# Mutating a nanobody against a HicB-like antitoxin domain protein

The most distinctive residue of this site was a phenylalanine on a helix, around which the nanobody gathered side chains from its framework, CDR2 and CDR3. It belonged to the target, a HicB-like antitoxin domain-containing protein from Faecalibaculum.

Target sequence: MTYQYPAAVFETEDGWTAVFPDLDGLTVSAATMEGLMEACREDMQAFLFAQKAQGAPLPQASGDITAQDVIRRYSLPYASGNMEEITVEA

Starting nanobody: ELQLVESGGGLVQAGGSLTVSCAASGFTFSSYAMGWSRQAPGKERELVAGITSGGFTFYADTVKGRFTISRDNAKNTLYLQMNSLKPEDTAMYYCARLRFSPSGLSVTLDYWGQGTQVTVSG

The two are predicted to dock like this:
Amino acid sequence: MTYQYPAAVFETEDGWTAVFPDLDGLTVSAATMEGLMEACREDMQAFLFAQKAQGAPLPQASGDITAQDVIRRYSLPYASGNMEEITVEA
Amino acid sequence: ELQLVESGGGLVQAGGSLTVSCAASGFTFSSYAMGWSRQAPGKERELVAGITSGGFTFYADTVKGRFTISRDNAKNTLYLQMNSLKPEDTAMYYCARLRFSPSGLSVTLDYWGQGTQVTVSG
């Protein structure tokens, strides 16, 4: 089973940060982009596990969201960012 | 050799607080998700809290709002702060390394320690 969710990715002073609008604002940070991608997968796996363990439905992935939408939604201190699709597979 | 050594358990009155600790060795602690499970007499082990390598935390409904999991990667130590303790929290508490399935829909718990007993009276 494959799950995919968008994350807004921002460069920061100390590295990189990603914010998942569909995963209740799940926020992941890392010093490198490679480390960020690894951490995003693990944190997404943990989030989905917790949702299933609580009997909650898995969140619906947004299809048409921009990094500016995420900045606005969470009042983030970034001028711009990029959307990335994060996938976990069986 | 992989080791997880739990400590800090004890007897505490209902409504009280206690922190248990887990010292890890023999693996790169900072690279793995970790968790706490508990086993009351005659019951199966129950995962009560987890924390990812990136710091995302999650909790069983029975402890949410009362327990806080944390980690100190510099000390290779996992913590569980337990507040507002109830008699039903009485159990042996084990720390474990967590391995999520590729889909994230299941998790395997790897145990290497003896556990630490928490007993809540009153």

All structures and outcomes here came from computation, not from experiment. Numbering is sequential along each chain and follows no antibody scheme.

That phenylalanine, target Phe49, met binder Leu47, Phe58, Phe100 and Val107. Further back along the helix, the target's acidic Glu42 and Asp43 took hydrogen bonds from binder Ser53 and Thr52, respectively. CDR3 also reached the target's C-terminal Glu89 and Ala90. All mutations were made in the binder, and the starting nanobody served as the first working design.

## Phenylalanine 56 to isoleucine, tyrosine 59 to serine

With phenylalanine 56 to isoleucine and tyrosine 59 to serine, the binder's predicted hold on the target loosened. In CDR2, Phe56 had rested against target Leu26, Asp43, Ala46 and Phe47, while Tyr59 only grazed target Gln54. The candidate had no reliable pose. Losing the Phe56 ring seemed the likelier cause, though the mutations were not separated.

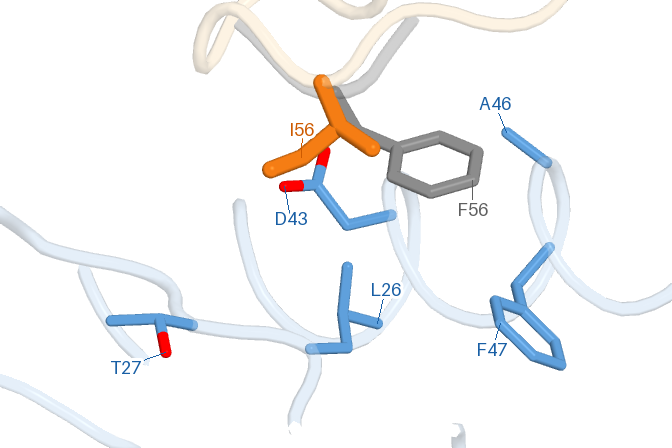
Phenylalanine 56 to isoleucine, laid onto the earlier pose, with the old side chain gray, the new one orange, and target Leu26, Asp43, Ala46 and Phe47 blue. Only one of the repeated predictions is pictured each time, with dashes for its possible hydrogen bonds; only those that persist from model to model count as bonds in the text.

## Phenylalanine 58 to leucine

Computed binding strength for the phenylalanine 58 to leucine candidate was lower than for the working design. This CDR2 ring had covered target Ala46, Phe49 and Ala50. The candidate could not be placed with confidence, but leucine is also hydrophobic, so the ring's size or flatness probably mattered.

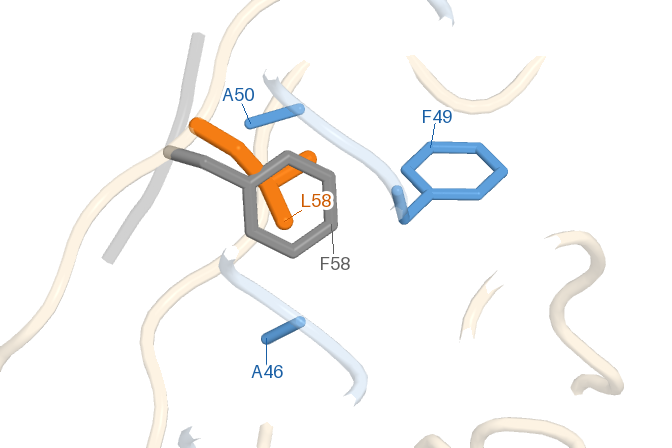
Phenylalanine 58 to leucine, beside target Ala46, Phe49 and Ala50.

## Phenylalanine 58 to valine, glycine 104 to isoleucine

In the model, binding moved downward after phenylalanine 58 to valine and glycine 104 to isoleucine. Gly104, in CDR3, had shared a main-chain hydrogen bond with target Phe49. No trustworthy pose emerged. Valine may have been too short to replace the ring, or the branched isoleucine may have strained the loop.

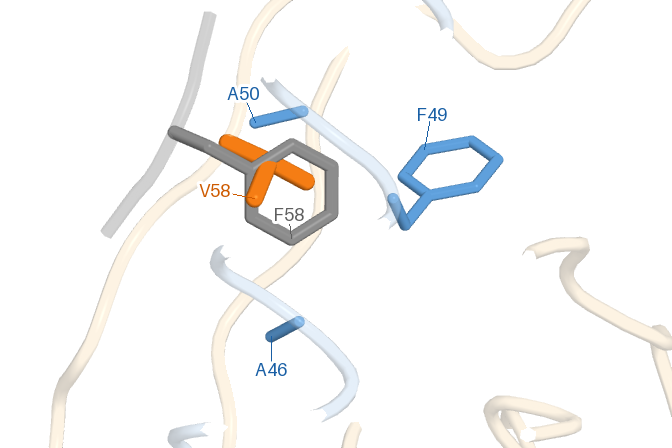
Phenylalanine 58 to valine, with target Ala46, Phe49 and Ala50.

## Phenylalanine 58 to aspartate

Changing phenylalanine 58 to aspartate weakened predicted binding. The new contacts were uncertain, but the old partners, target Ala46, Phe49 and Ala50, were all nonpolar. A carboxylate there would presumably shed water and gain little in return.

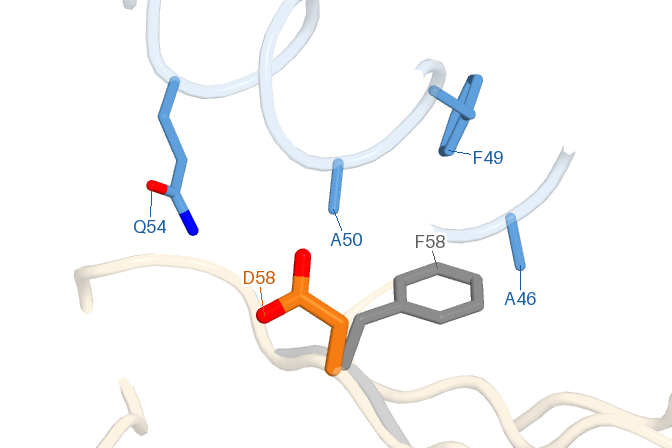
Phenylalanine 58 to aspartate, laid onto the earlier pose near target Ala46, Phe49, Ala50 and Gln54.

## Alanine 33 to arginine

With alanine 33 to arginine, the modelled grip slackened. Ala33, in CDR1, had only brushed target Glu42. Arginine could in principle pair with that acid, but the complex had no dependable pose, and there may have been too little room for so long a side chain.

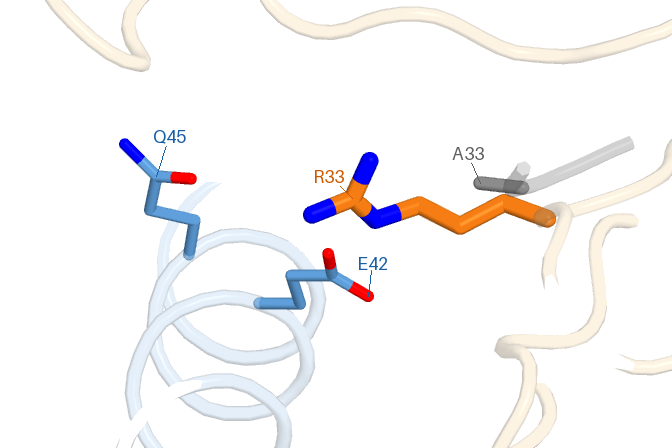
Alanine 33 to arginine, near target Glu42 and Gln45.

## Phenylalanine 58 to tyrosine

Predicted binding for the phenylalanine 58 to tyrosine candidate fell below that of the working design. Only a hydroxyl was added to the ring facing target Ala46, Phe49 and Ala50, yet the placement became uncertain. Taken with the leucine, valine and aspartate candidates, this suggested a patch suited to a flat and wholly nonpolar side chain.

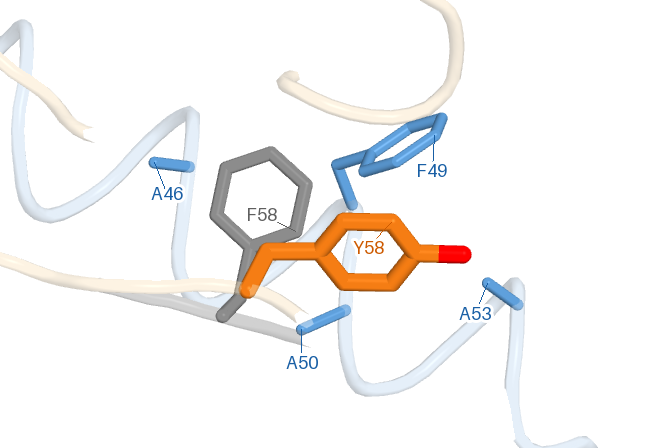
Phenylalanine 58 to tyrosine, beside target Ala46, Phe49, Ala50 and Ala53.

## Serine 31 to tyrosine, phenylalanine 100 to tyrosine

After serine 31 to tyrosine and phenylalanine 100 to tyrosine, computed binding went down. Ser31, in CDR1, had scarcely reached target Glu42, whereas Phe100, in CDR3, had lain across target Gln45, Ala46 and Phe49. Without a credible pose, either added bulk at 31 or a buried hydroxyl at 100 remained a possible cause.

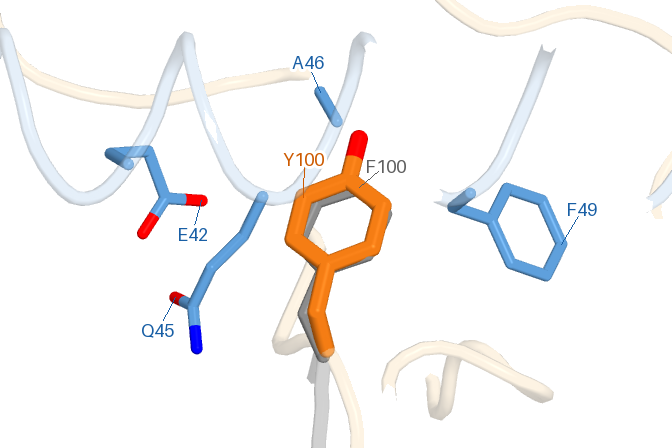
Phenylalanine 100 to tyrosine, with target Glu42, Gln45, Ala46 and Phe49.

## Phenylalanine 56 to isoleucine, serine 101 to arginine

Together, phenylalanine 56 to isoleucine and serine 101 to arginine weakened modelled binding. Ser101, in CDR3, had made only glancing contact with target Gln45, so Phe56 had much more packing to lose. The pose was again unresolved, and a cost from the arginine could not be excluded.

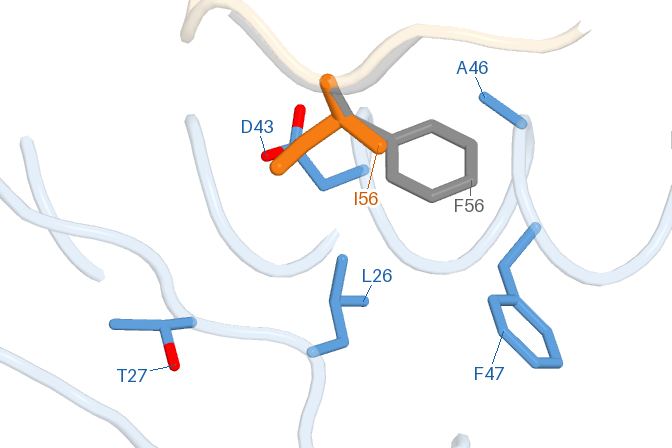
Phenylalanine 56 to isoleucine, laid onto the earlier pose among target Leu26, Thr27, Asp43, Ala46 and Phe47.

## Serine 106 to aspartate

With serine 106 to aspartate, the binder's predicted hold tightened. This CDR3 position only skimmed target Phe49 both before and after, so its contacts did not explain the gain. Aspartate might have steadied the loop's conformation. The candidate became the working design.

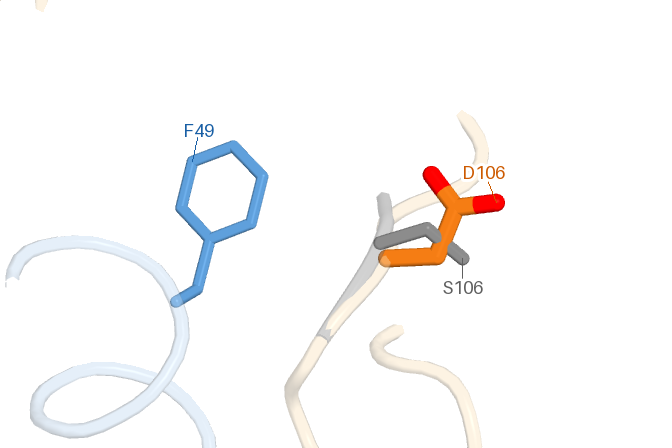
Serine 106 to aspartate, near target Phe49.

## Phenylalanine 56 to isoleucine

Expected binding strength for phenylalanine 56 to isoleucine alone was far lower than for the working design. The ring had sat against target Leu26, Ala46 and Phe47, and no convincing pose survived its removal. This candidate isolated the mutation, suggesting that a compact, branched side chain could not span the hydrophobic surface covered by the ring.

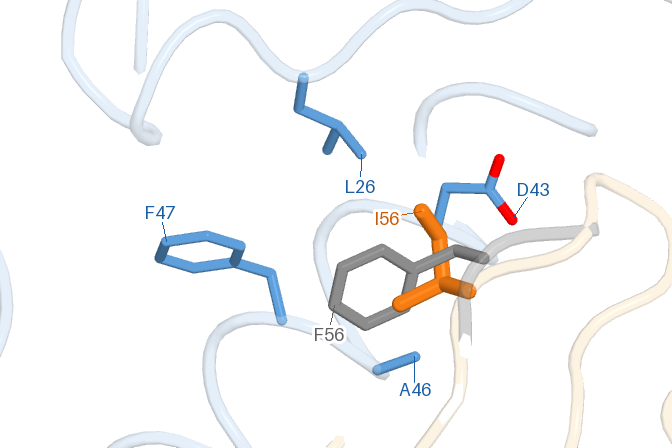
Phenylalanine 56 to isoleucine, with target Leu26, Asp43, Ala46 and Phe47.

## Threonine 52 to serine, phenylalanine 100 to isoleucine

In the model, binding dropped steeply after threonine 52 to serine and phenylalanine 100 to isoleucine. Thr52 had leaned on target Glu42 and Asp43, hydrogen bonding to the latter, and Phe100 had spanned target Glu42, Gln45, Ala46 and Phe49. The candidate could not be reliably positioned. Both mutations trimmed side chains that faced the helix, and either could have been responsible.

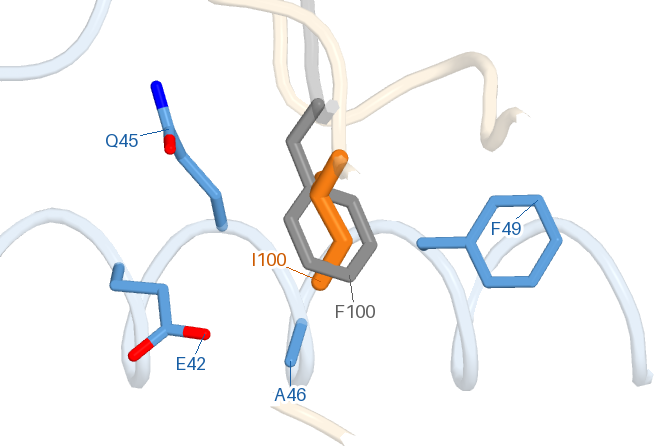
Phenylalanine 100 to isoleucine, beside target Glu42, Gln45, Ala46 and Phe49.

## Serine 53 to alanine, serine 103 to glycine

Serine 53 to alanine with serine 103 to glycine improved predicted binding. Ala53 kept the backbone hydrogen bond to target Glu42 but lost the hydroxyl's bond. Ser103 had contacted target Tyr3 and Ala90 and bonded to the backbone of Glu89, whereas Gly103 merely grazed Glu89 and Ala90. Binder Pro102 also lost a main-chain bond to target Glu89.

These losses did not account for a gain, although glycine may have let CDR3 relax. Both mutations were carried forward, with neither individually credited.

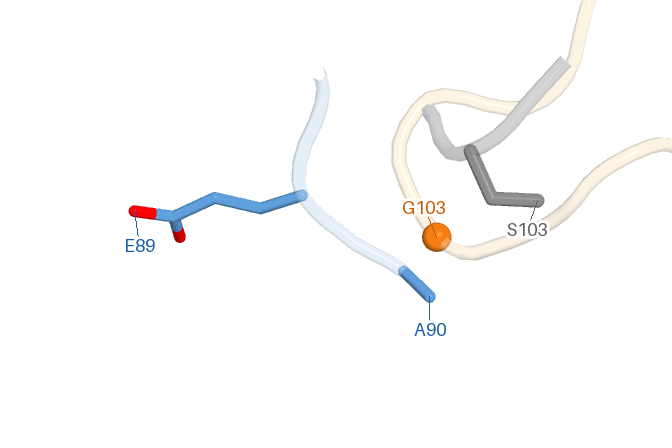
Serine 103 to glycine, with the old binder laid onto the new pose beside target Glu89 and Ala90.

## Glycine 54 to serine

With glycine 54 to serine, the computed hold grew firmer. Gly54, in CDR2, had hardly met target Glu42, while Ser54 formed a hydrogen bond to target Asp43. A small hydroxyl is a natural partner for a carboxylate, and the new bond plausibly explained the gain. Ser54 joined the working design.

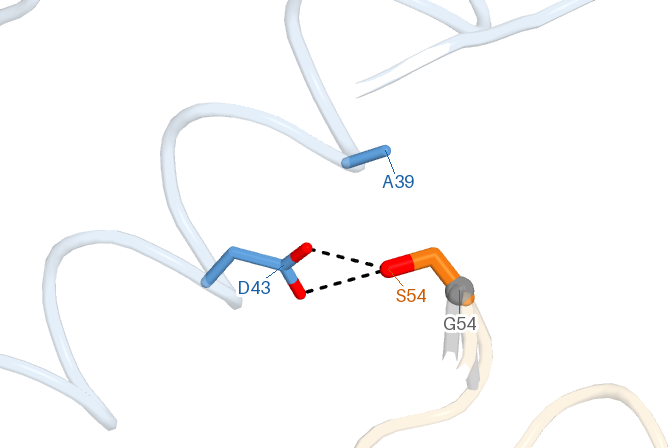
Glycine 54 to serine, near target Ala39 and Asp43.

## Threonine 52 to serine, glycine 103 to arginine

The candidate with threonine 52 to serine and glycine 103 to arginine was predicted to bind far more weakly than the working design. Ser52 kept the hydrogen bond to target Asp43 and the contact with Glu42, but no longer packed against Asp43. Gly103 had by then acquired a main-chain bond to target Ala90, which Arg103 exchanged for simple packing. Binder Leu47 also came away from target Phe49. The missing methyl, a less flexible loop, or both may have unsettled the fit.

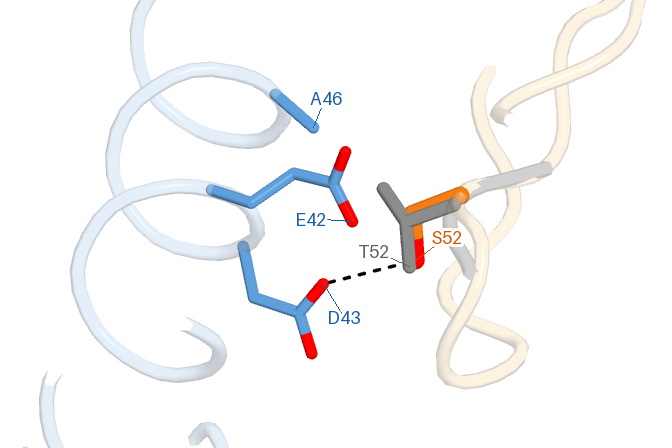
Threonine 52 to serine, with target Glu42, Asp43 and Ala46.

## Alanine 53 to valine

After alanine 53 to valine, modelled binding moved neither appreciably up nor down. Val53 preserved the backbone hydrogen bond to target Glu42 and added packing against it. Extra nonpolar contact with a charged residue apparently bought little, and the working design kept alanine.

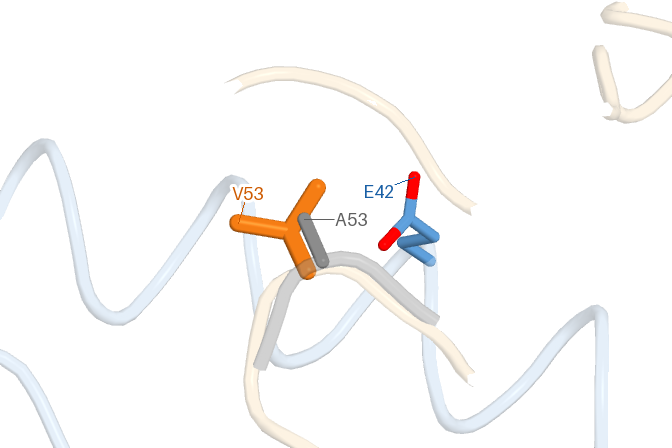
Alanine 53 to valine, beside target Glu42.

## Alanine 53 to asparagine, phenylalanine 56 to methionine

Alanine 53 to asparagine with phenylalanine 56 to methionine greatly weakened predicted binding. Asn53 bonded to target Glu42 through its side chain instead of its backbone, and binder Phe100 lost its packing against that glutamate. Met56 still reached target Leu26, Asp43, Ala46 and Phe47, but a flexible chain may have fitted them less well than a ring. The two effects could not be separated.

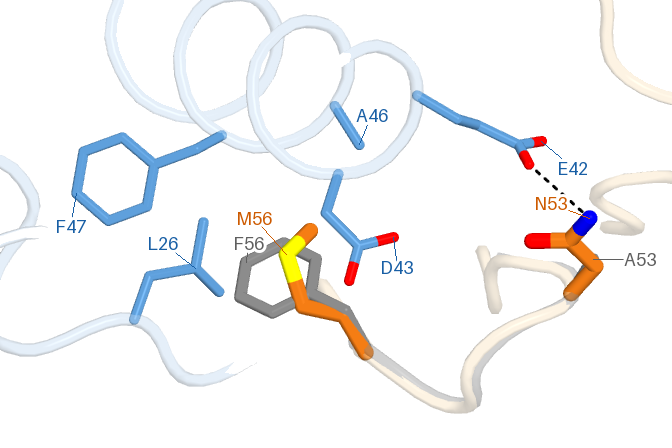
Phenylalanine 56 to methionine and alanine 53 to asparagine, with target Leu26, Glu42, Asp43, Ala46 and Phe47.

## The final design and what the target wants

The best design carried serine 53 to alanine, glycine 54 to serine, serine 103 to glycine and serine 106 to aspartate. It was predicted to bind far better than the start, with moderate confidence in the modelled interface.

Final sequence: ELQLVESGGGLVQAGGSLTVSCAASGFTFSSYAMGWSRQAPGKERELVAGITASGFTFYADTVKGRFTISRDNAKNTLYLQMNSLKPEDTAMYYCARLRFSPGGLDVTLDYWGQGTQVTVSG

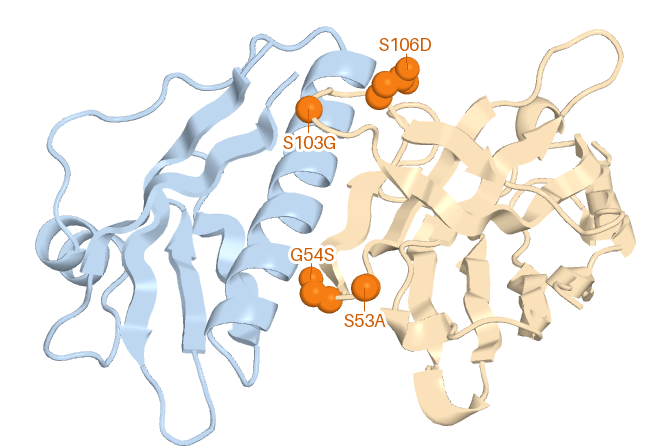
The whole final complex, with the target pale blue, the binder pale orange and side chains that differ from the start as orange spheres.

The predictions favored phenylalanine at binder positions 56, 58 and 100, surrounding target Ala46 and extending to Phe47 and Phe49. The evidence was firmest at 56 and 58, since 100 was only changed alongside other positions. In the final model, binder Leu47 and Val107 also met target Phe49, binder Leu105 lay against target Tyr3, Leu48 and Leu58, and binder Asp61 bonded to target Gln54, though none of these was varied.

Opposite target Glu42 and Asp43, the predictions favored small, neutral CDR2 residues: threonine at 52 and serine at 54 for their hydrogen bonds, and alanine or valine at 53 with the backbone bond intact. In CDR3 they favored Asp106, for unclear reasons, and Gly103, which arrived together with Ala53. They disfavored replacing the phenylalanines, even conservatively, and every candidate that introduced an arginine, despite the acidic residues at this site.